The target is an Apea-like HEPN domain-containing protein from Bacteroidota: MTSNEKNFYSQIGQISIGFSNLESQIKELIYILIKSENEFVSSILLEDNSISQNLKLLLKLSKFHEIEEEKIRGLHNSIDKIRINRNLFIHGLWSFKEDEDGLVFICEIRKVTFKKVSSGFVKYLNNFLTFKSEDFEEELLQIKNCSKIAKEIIEDIEEN

The starting design is a 64-residue minibinder: MRKIRARAFVLRLPDGSVIITIVREYDNGTRRRRLTQTPEPFRPDGSPFTLDEVRAIALELLLS

In silico complex, binder last:
Amino acid sequence: MTSNEKNFYSQIGQISIGFSNLESQIKELIYILIKSENEFVSSILLEDNSISQNLKLLLKLSKFHEIEEEKIRGLHNSIDKIRINRNLFIHGLWSFKEDEDGLVFICEIRKVTFKKVSSGFVKYLNNFLTFKSEDFEEELLQIKNCSKIAKEIIEDIEEN
Amino acid sequence: MRKIRARAFVLRLPDGSVIITIVREYDNGTRRRRLTQTPEPFRPDGSPFTLDEVRAIALELLLS
Repeated sequence: MTSNEKNFYSQIGQISIGFSNLESQIKELIYILIKSENEFVSSILLEDNSISQNLKLLLKLSKFHEIEEEKIRGLHNSIDKIRINRNLFIHGLWSFKEDEDGLVFICEIRKVTFKKVSSGFVKYLNNFLTFKSEDFEEELLQIKNCSKIAKEIIEDIEEN
Repeated sequence: MRKIRARAFVLRLPDGSVIITIVREYDNGTRRRRLTQTPEPFRPDGSPFTLDEVRAIALELLLS
């Protein structure tokens, strides 16, 4: 296994773990803003929600309580962007090729869909996307920044 | 202007022809889209392109 492959696997692993931690922080924010005395009921309600559902709920709660709405809206927007890339990173088939500008990572999503158009059905077969090492570094940075903000909001709310 | 991301979509139409759409994104936010359609769903010897051959063509276009 080459050094580049080890670094790539490490970056994907860090993104996966970091995003899972961020999802947990979002659930914690929701739990705090629900202000329920029963933690088990809140956990049951949130465990099956997608991160997208939880972000929408969090924003509604922040508006209702009038607490940290601007920061929470920022988290919502940032995490939506992070989620799109993270889904590609976890589900993609990966290969790489050296280019004149360095190493290029190729993400292939093999998904067959059918779209009906006036002339019949159109079949989508493959998507390919390219990434550079800097893209993974930026994703990690954005995850860390969102986690920091989420932690600060949690701490601010719990102090009051 | 530096290319930062490229995407290729492969479409097979009902008549058997193939459209490969390349979208390139650049560091100034510009996106450029190019469609390449095989004029025939056939190789020079008259046999149809296989799915693997279409994938290989798409990858070559993506990286160019």

The site is built mostly from target strands. The binder's first strand lies alongside one of them, making backbone hydrogen bonds along the stretch from target Lys123 to Thr130, while its helix covers a nonpolar patch around target Ile106 and Phe128. Every structure and outcome here is computed, and none is measured. Each candidate is made from, and compared with, the best design so far, called the current lead.

If the F9S candidate were built, would it beat the starting design at binding the target?

Prediction: Most likely, yes. On the binder's strand, Phe9 rests against target Asn127, whereas Ser9 hydrogen-bonds to it. A small hydroxyl plausibly suits that polar amide better than an aromatic ring does. Binder Val10 and Ala58 gain packing on target Leu125 and Phe128 respectively, although binder Arg55 loses its salt bridge to target Glu108. F9S is carried forward.

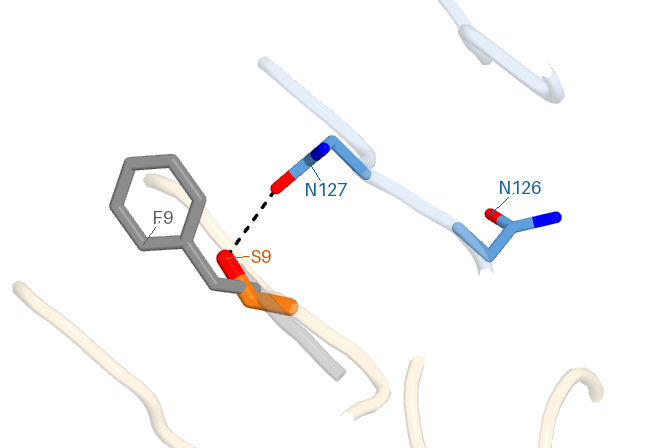
F9S beside target Asn126 and Asn127, with the old side chain gray, the new one orange and target residues blue. The close-ups each come from a single predicted structure, whose polar contacts are dashed; the discussion ignores those that don't recur across predictions.

How would you characterise binding after R2G, P14R and R55L together?

Prediction: Severely impaired. In the binder's loops, Arg2 has no lasting contact, but Pro14 lies against target Ser119, Gly120 and Phe121. On the helix, Arg55 touches target Asn126 and sits near the like charge of target Arg110. The candidate cannot be placed reliably on the target, and no single swap can be blamed. All three are dropped.

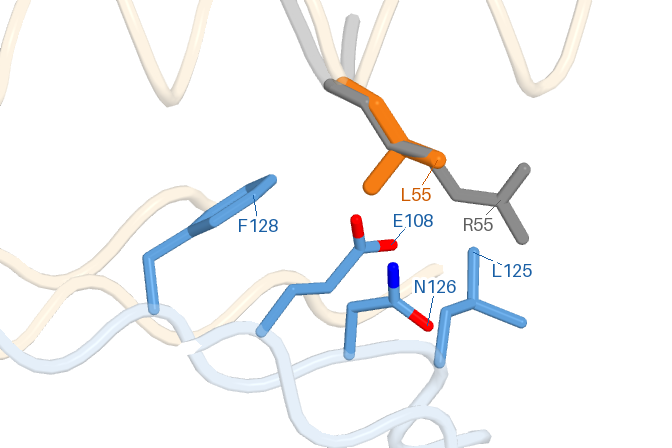
R55L with target Glu108, Leu125, Asn126 and Phe128.

Is a candidate with V10P and L59I worse at binding than the current lead?

Prediction: No, it is better. On the binder's strand, Pro10 keeps valine's packing on target Leu125 and Asn126 and its backbone bond to Leu125. The bond to Asn126 goes, as expected for a residue with no backbone NH. On the helix, Ile59 keeps target Phe128 but leaves Ile106, while binder Arg55 shifts from target Arg110 and Asn126 to Phe128 and regains its Glu108 salt bridge. That better charge pairing may help, though neither swap is tested alone. Both are kept.

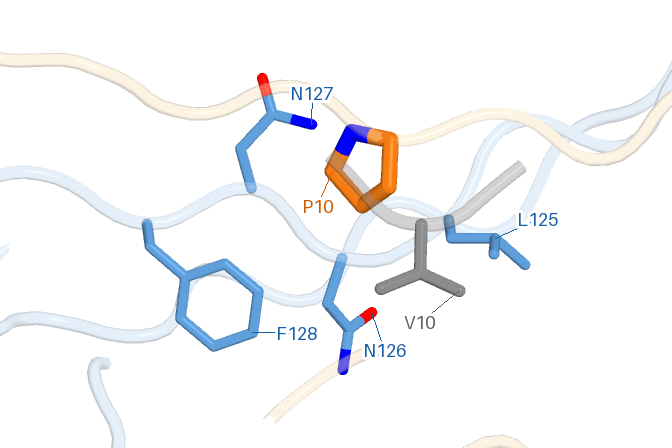
V10P with target Leu125, Asn126, Asn127 and Phe128.

Suppose A6H were introduced into the binder's strand. What would happen to binding?

Prediction: It would probably weaken. Ala6 uses its backbone to hydrogen-bond with target Thr130. His6 keeps the backbone-to-backbone pairing and adds packing, but gives up the other hydrogen bond to Thr130, and binder Arg7 comes away from target Asn127. The larger ring may disturb the close fit of the strands. Ala6 stays.

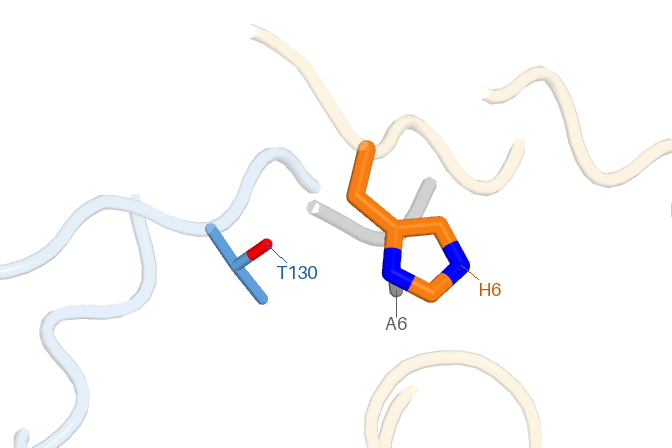
A6H next to target Thr130.

Can you tell whether L51D makes this a weaker binder?

Prediction: Not weaker; stronger, in fact. On the binder's helix, Leu51 leans on target Leu125, while Asp51 instead forms a salt bridge with target Lys123. Binder Val54 now covers Leu125, so the design seems to gain a charge pair without abandoning that nonpolar side chain. L51D joins the current lead.

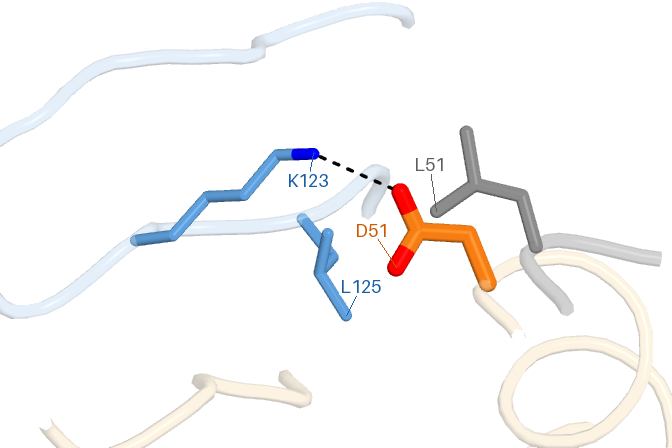
L51D with target Lys123 and Leu125.

Suppose someone swapped in S9A and I59R. Would that be an upgrade for binding?

Prediction: No, a steep downgrade. Binder Ser9 loses its hydrogen bond to target Asn127, and position 59 loses its packing on target Phe128. The binder settles differently, with neither new residue holding a contact. Removing a hydroxyl or putting a charge on a nonpolar patch could each be responsible. Neither swap is kept.

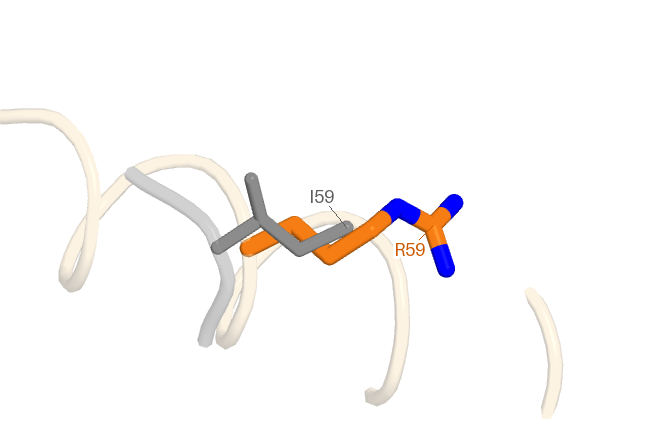
Close-up of I59R, with the two binders superimposed.

If the L13F candidate were built, would it outdo the current lead?

Prediction: Probably not; it would fall far short. Leu13, at the end of the binder's strand, only grazes target Phe121 and Val122. Phe13 finds no stable partner, and the binder adopts another pose. So light a contact does not explain so large a loss. Leu13 stays.

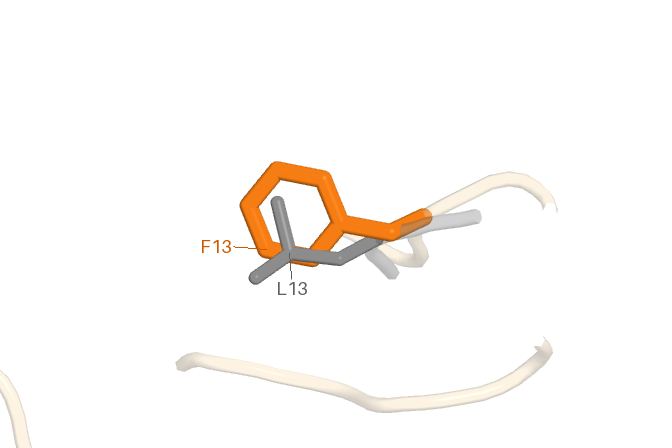
Close-up of L13F, with the two binders overlaid.

How would you describe binding with K3L, P10I and L62A?

Prediction: Greatly impaired. Binder Lys3, in a loop, just brushes target Lys132, and Leu3 makes a backbone hydrogen bond to it. Ile10 keeps proline's contacts with target Leu125. On the helix, Leu62 spans target Ile106, Phe128 and Thr130, but Ala62 reaches only Phe128. Despite some gains elsewhere, binder Ser9, Arg55 and Leu63 also lose contacts. Thinner helix packing is a plausible cause, but L62A is not isolated. The current lead stands.

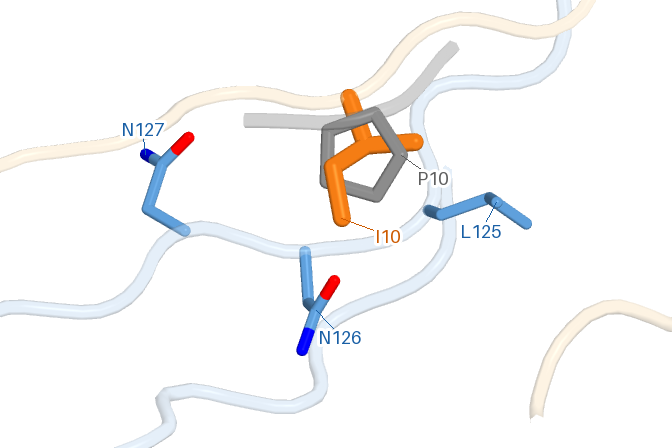
P10I with target Leu125, Asn126 and Asn127.

Does the A6E candidate bind worse than the current lead?

Prediction: Yes, much worse. Binder Ala6 pairs through its backbone with target Thr130, but with Glu6 no dependable bound arrangement emerges. Taken with the histidine result, this suggests that long or bulky side chains fit poorly here, and charge may add to the cost. The swap is dropped.

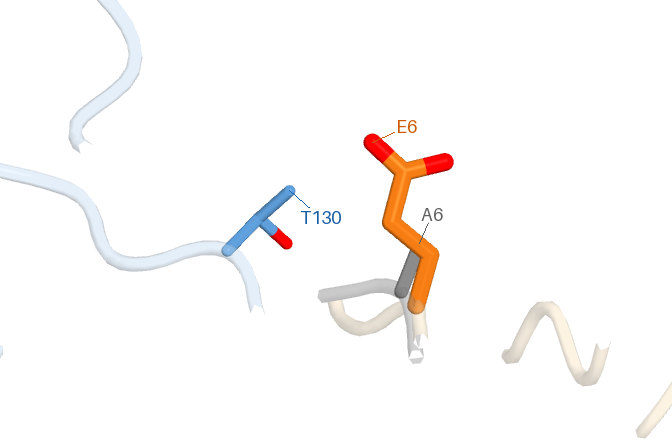
A6E overlaid on the earlier design, beside target Thr130.

Suppose A6Y, D51V and L63Q were introduced together. What would become of binding?

Prediction: It would probably weaken sharply. The swaps put a large ring beside target Thr130, remove the charge that pairs with target Lys123, and replace a helix leucine resting on target Lys97, Val104 and Ile106 with a polar amide. Any of these could hurt, and the modelled complex is too uncertain to show new contacts. None is kept.

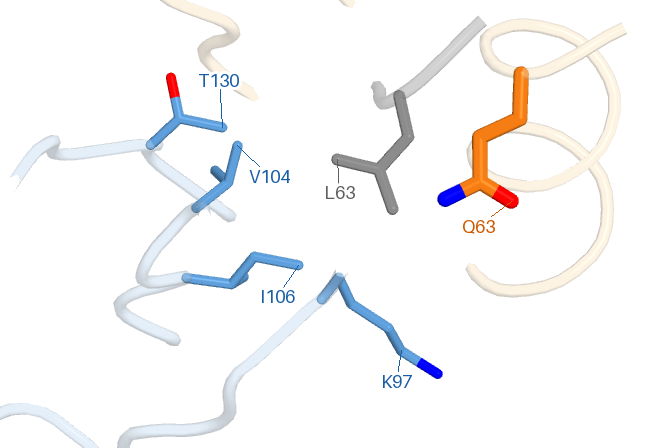
L63Q overlaid on the earlier design, with target Lys97, Val104, Ile106 and Thr130.

Would you say that P14M makes this a weaker binder?

Prediction: Yes, a weaker binder. In the loop after the binder's strand, Pro14 nestles against target Ser119, Gly120, Phe121 and Val122. Met14 retains only Gly120 and Phe121. Proline's compact, rigid ring probably matches this bend in the target better than a flexible chain does. Pro14 stays.

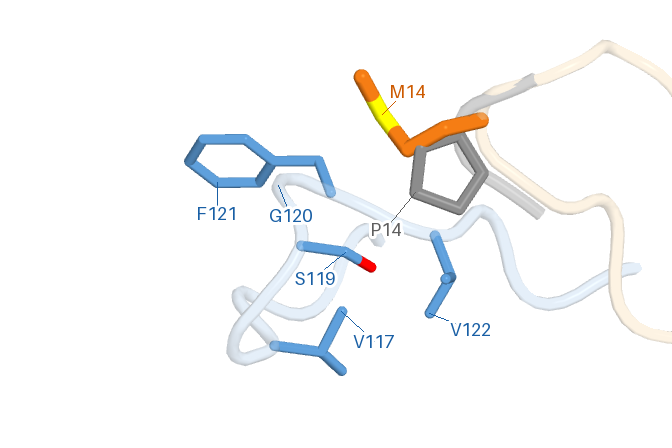
P14M with target Val117, Ser119, Gly120, Phe121 and Val122.

Suppose someone swapped in K3Y, A6T and I59L. Would binding get an upgrade?

Prediction: Yes, an upgrade. Where binder Lys3 hardly meets target Lys132, Tyr3 hydrogen-bonds to target Thr130. Thr6, compact and well suited to strands, preserves alanine's backbone bonds to Thr130, and the restored Leu59 touches target Phe128 as isoleucine does. Binder Arg5 also gains packing on target Leu129 and Thr130 and a hydrogen bond to the latter's backbone. A closer fit around Thr130 may explain the gain, but the credit belongs to the set. All three are carried forward.

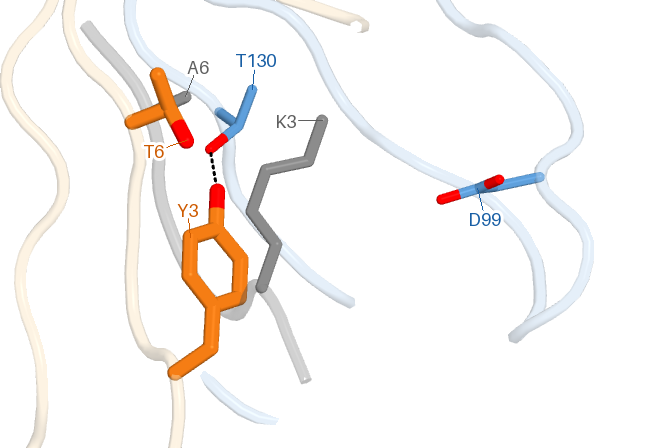
A6T and K3Y with target Asp99 and Thr130.

If the R12F candidate were built, would it bind better than the current lead?

Prediction: Probably not; it would trail by a wide margin. On the binder's strand, Arg12 pairs backbone to backbone with target Lys123. With Phe12, the binder sits in a different arrangement and this residue has no consistent partner. Phenylalanine could in principle make the same backbone bond, so the contacts leave the cause open. Arg12 stays.

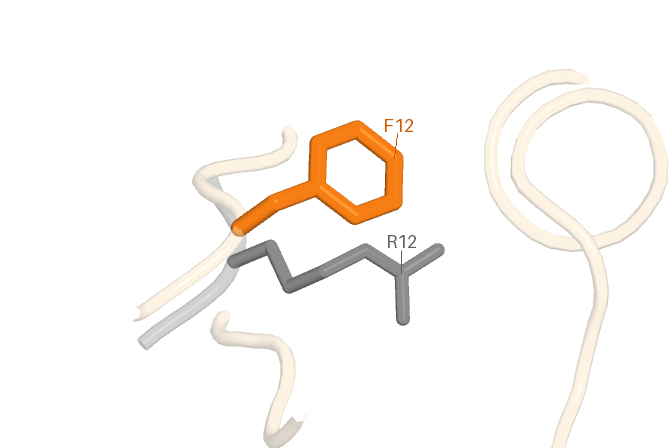
Close-up of R12F, with the two binders superimposed.

How would you sum up binding after D51L?

Prediction: Heavily impaired. Leucine cannot make the salt bridge from binder Asp51 to target Lys123, and no convincing pose is found. This supports the value of the charge pair, although earlier designs dock with Leu51, so the bridge alone may not explain the size of the loss. Asp51 stays.

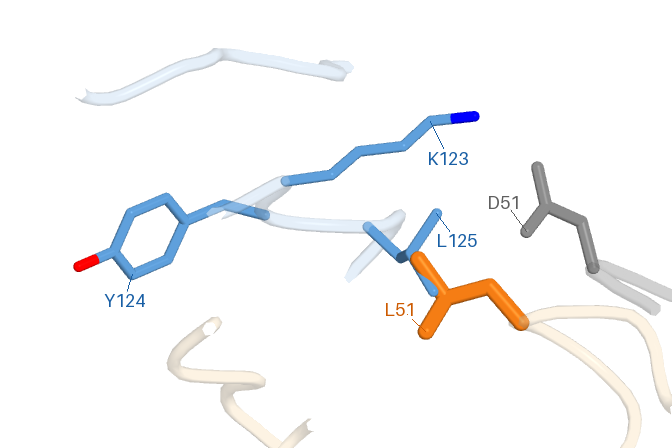
D51L overlaid on the earlier design, with target Lys123, Tyr124 and Leu125.

Is the L11F candidate worse at binding the target than the current lead?

Prediction: Yes, it is far worse. Leu11, on the binder's strand, tucks against target Val122 and Tyr124. With Phe11, the binder's position on the target becomes uncertain. Both side chains are nonpolar, so the broader, stiffer ring may simply be a poor shape for this spot. Leu11 stays.

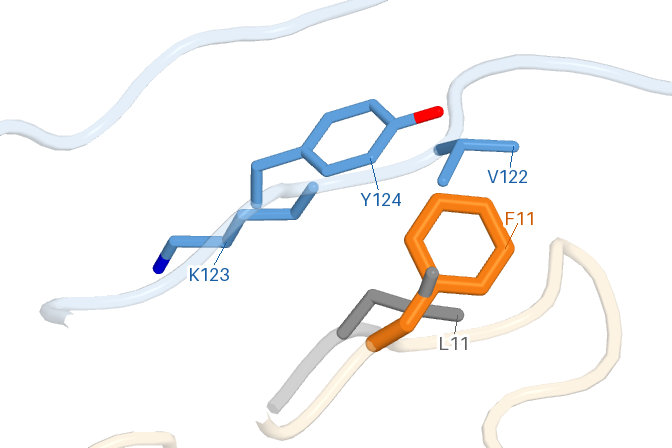
L11F overlaid on the earlier design, with target Val122, Lys123 and Tyr124.

Suppose L59R were introduced into the binder's helix. What would happen to binding?

Prediction: It would probably weaken a great deal. Binder Leu59 lies against target Phe128, while the Arg59 candidate yields no trustworthy complex. Arginine now fares badly here both alone and alongside S9A, which suggests that this nonpolar patch does not welcome a long, charged side chain. Leu59 stays.

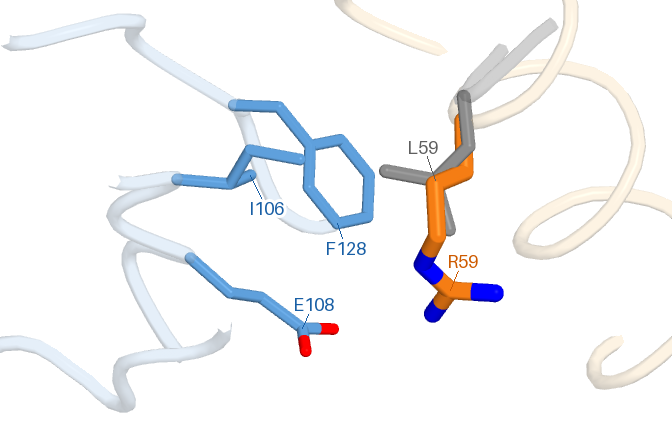
L59R overlaid on the earlier design, with target Ile106, Glu108 and Phe128.

The best design overall is the candidate that brings in K3Y, A6T and I59L. It differs from the start by K3Y, A6T, F9S, V10P and L51D, with position 59 back at leucine. It is predicted to bind far better than the starting design, and its interface is modelled with confidence.

Its sequence is: MRYIRTRASPLRLPDGSVIITIVREYDNGTRRRRLTQTPEPFRPDGSPFTDDEVRAIALELLLS

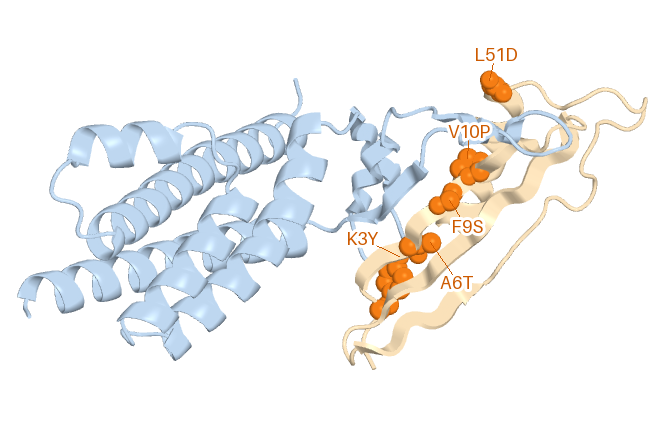
The whole final complex, with the target pale blue, the binder pale orange and the side chains that differ from the start as orange spheres.

So what does this target want from a binder? The predictions favor a strand whose positions 6, 8, 10 and 12 pair with the backbone of target Thr130, Phe128, Leu125 and Lys123. Along that binder strand, they favor a compact threonine or alanine at 6, a small hydrogen-bonding serine at 9 facing target Asn127, and leucine at 11 against target Val122 and Tyr124. Arg12 and Leu13 follow, then a loop proline at 14. Binder Tyr3 and Pro10 belong to favorable combinations, though neither is tested alone, and binder Arg5 supplies a salt bridge to target Asp135.

On the binder's helix, the predictions favor an acidic side chain at 51 opposite target Lys123. The best design also pairs binder Arg55 with target Glu108 and covers the patch around target Ile106 and Phe128 with nonpolar leucines at 59, 62 and 63.

The predictions argue against long or bulky residues at binder position 6, phenylalanine at 11, 12 or 13, methionine at 14, loss of the charge at 51, and arginine at 59. Shrinking Leu62 or making Leu63 polar also looks risky, although that evidence comes only from combined swaps.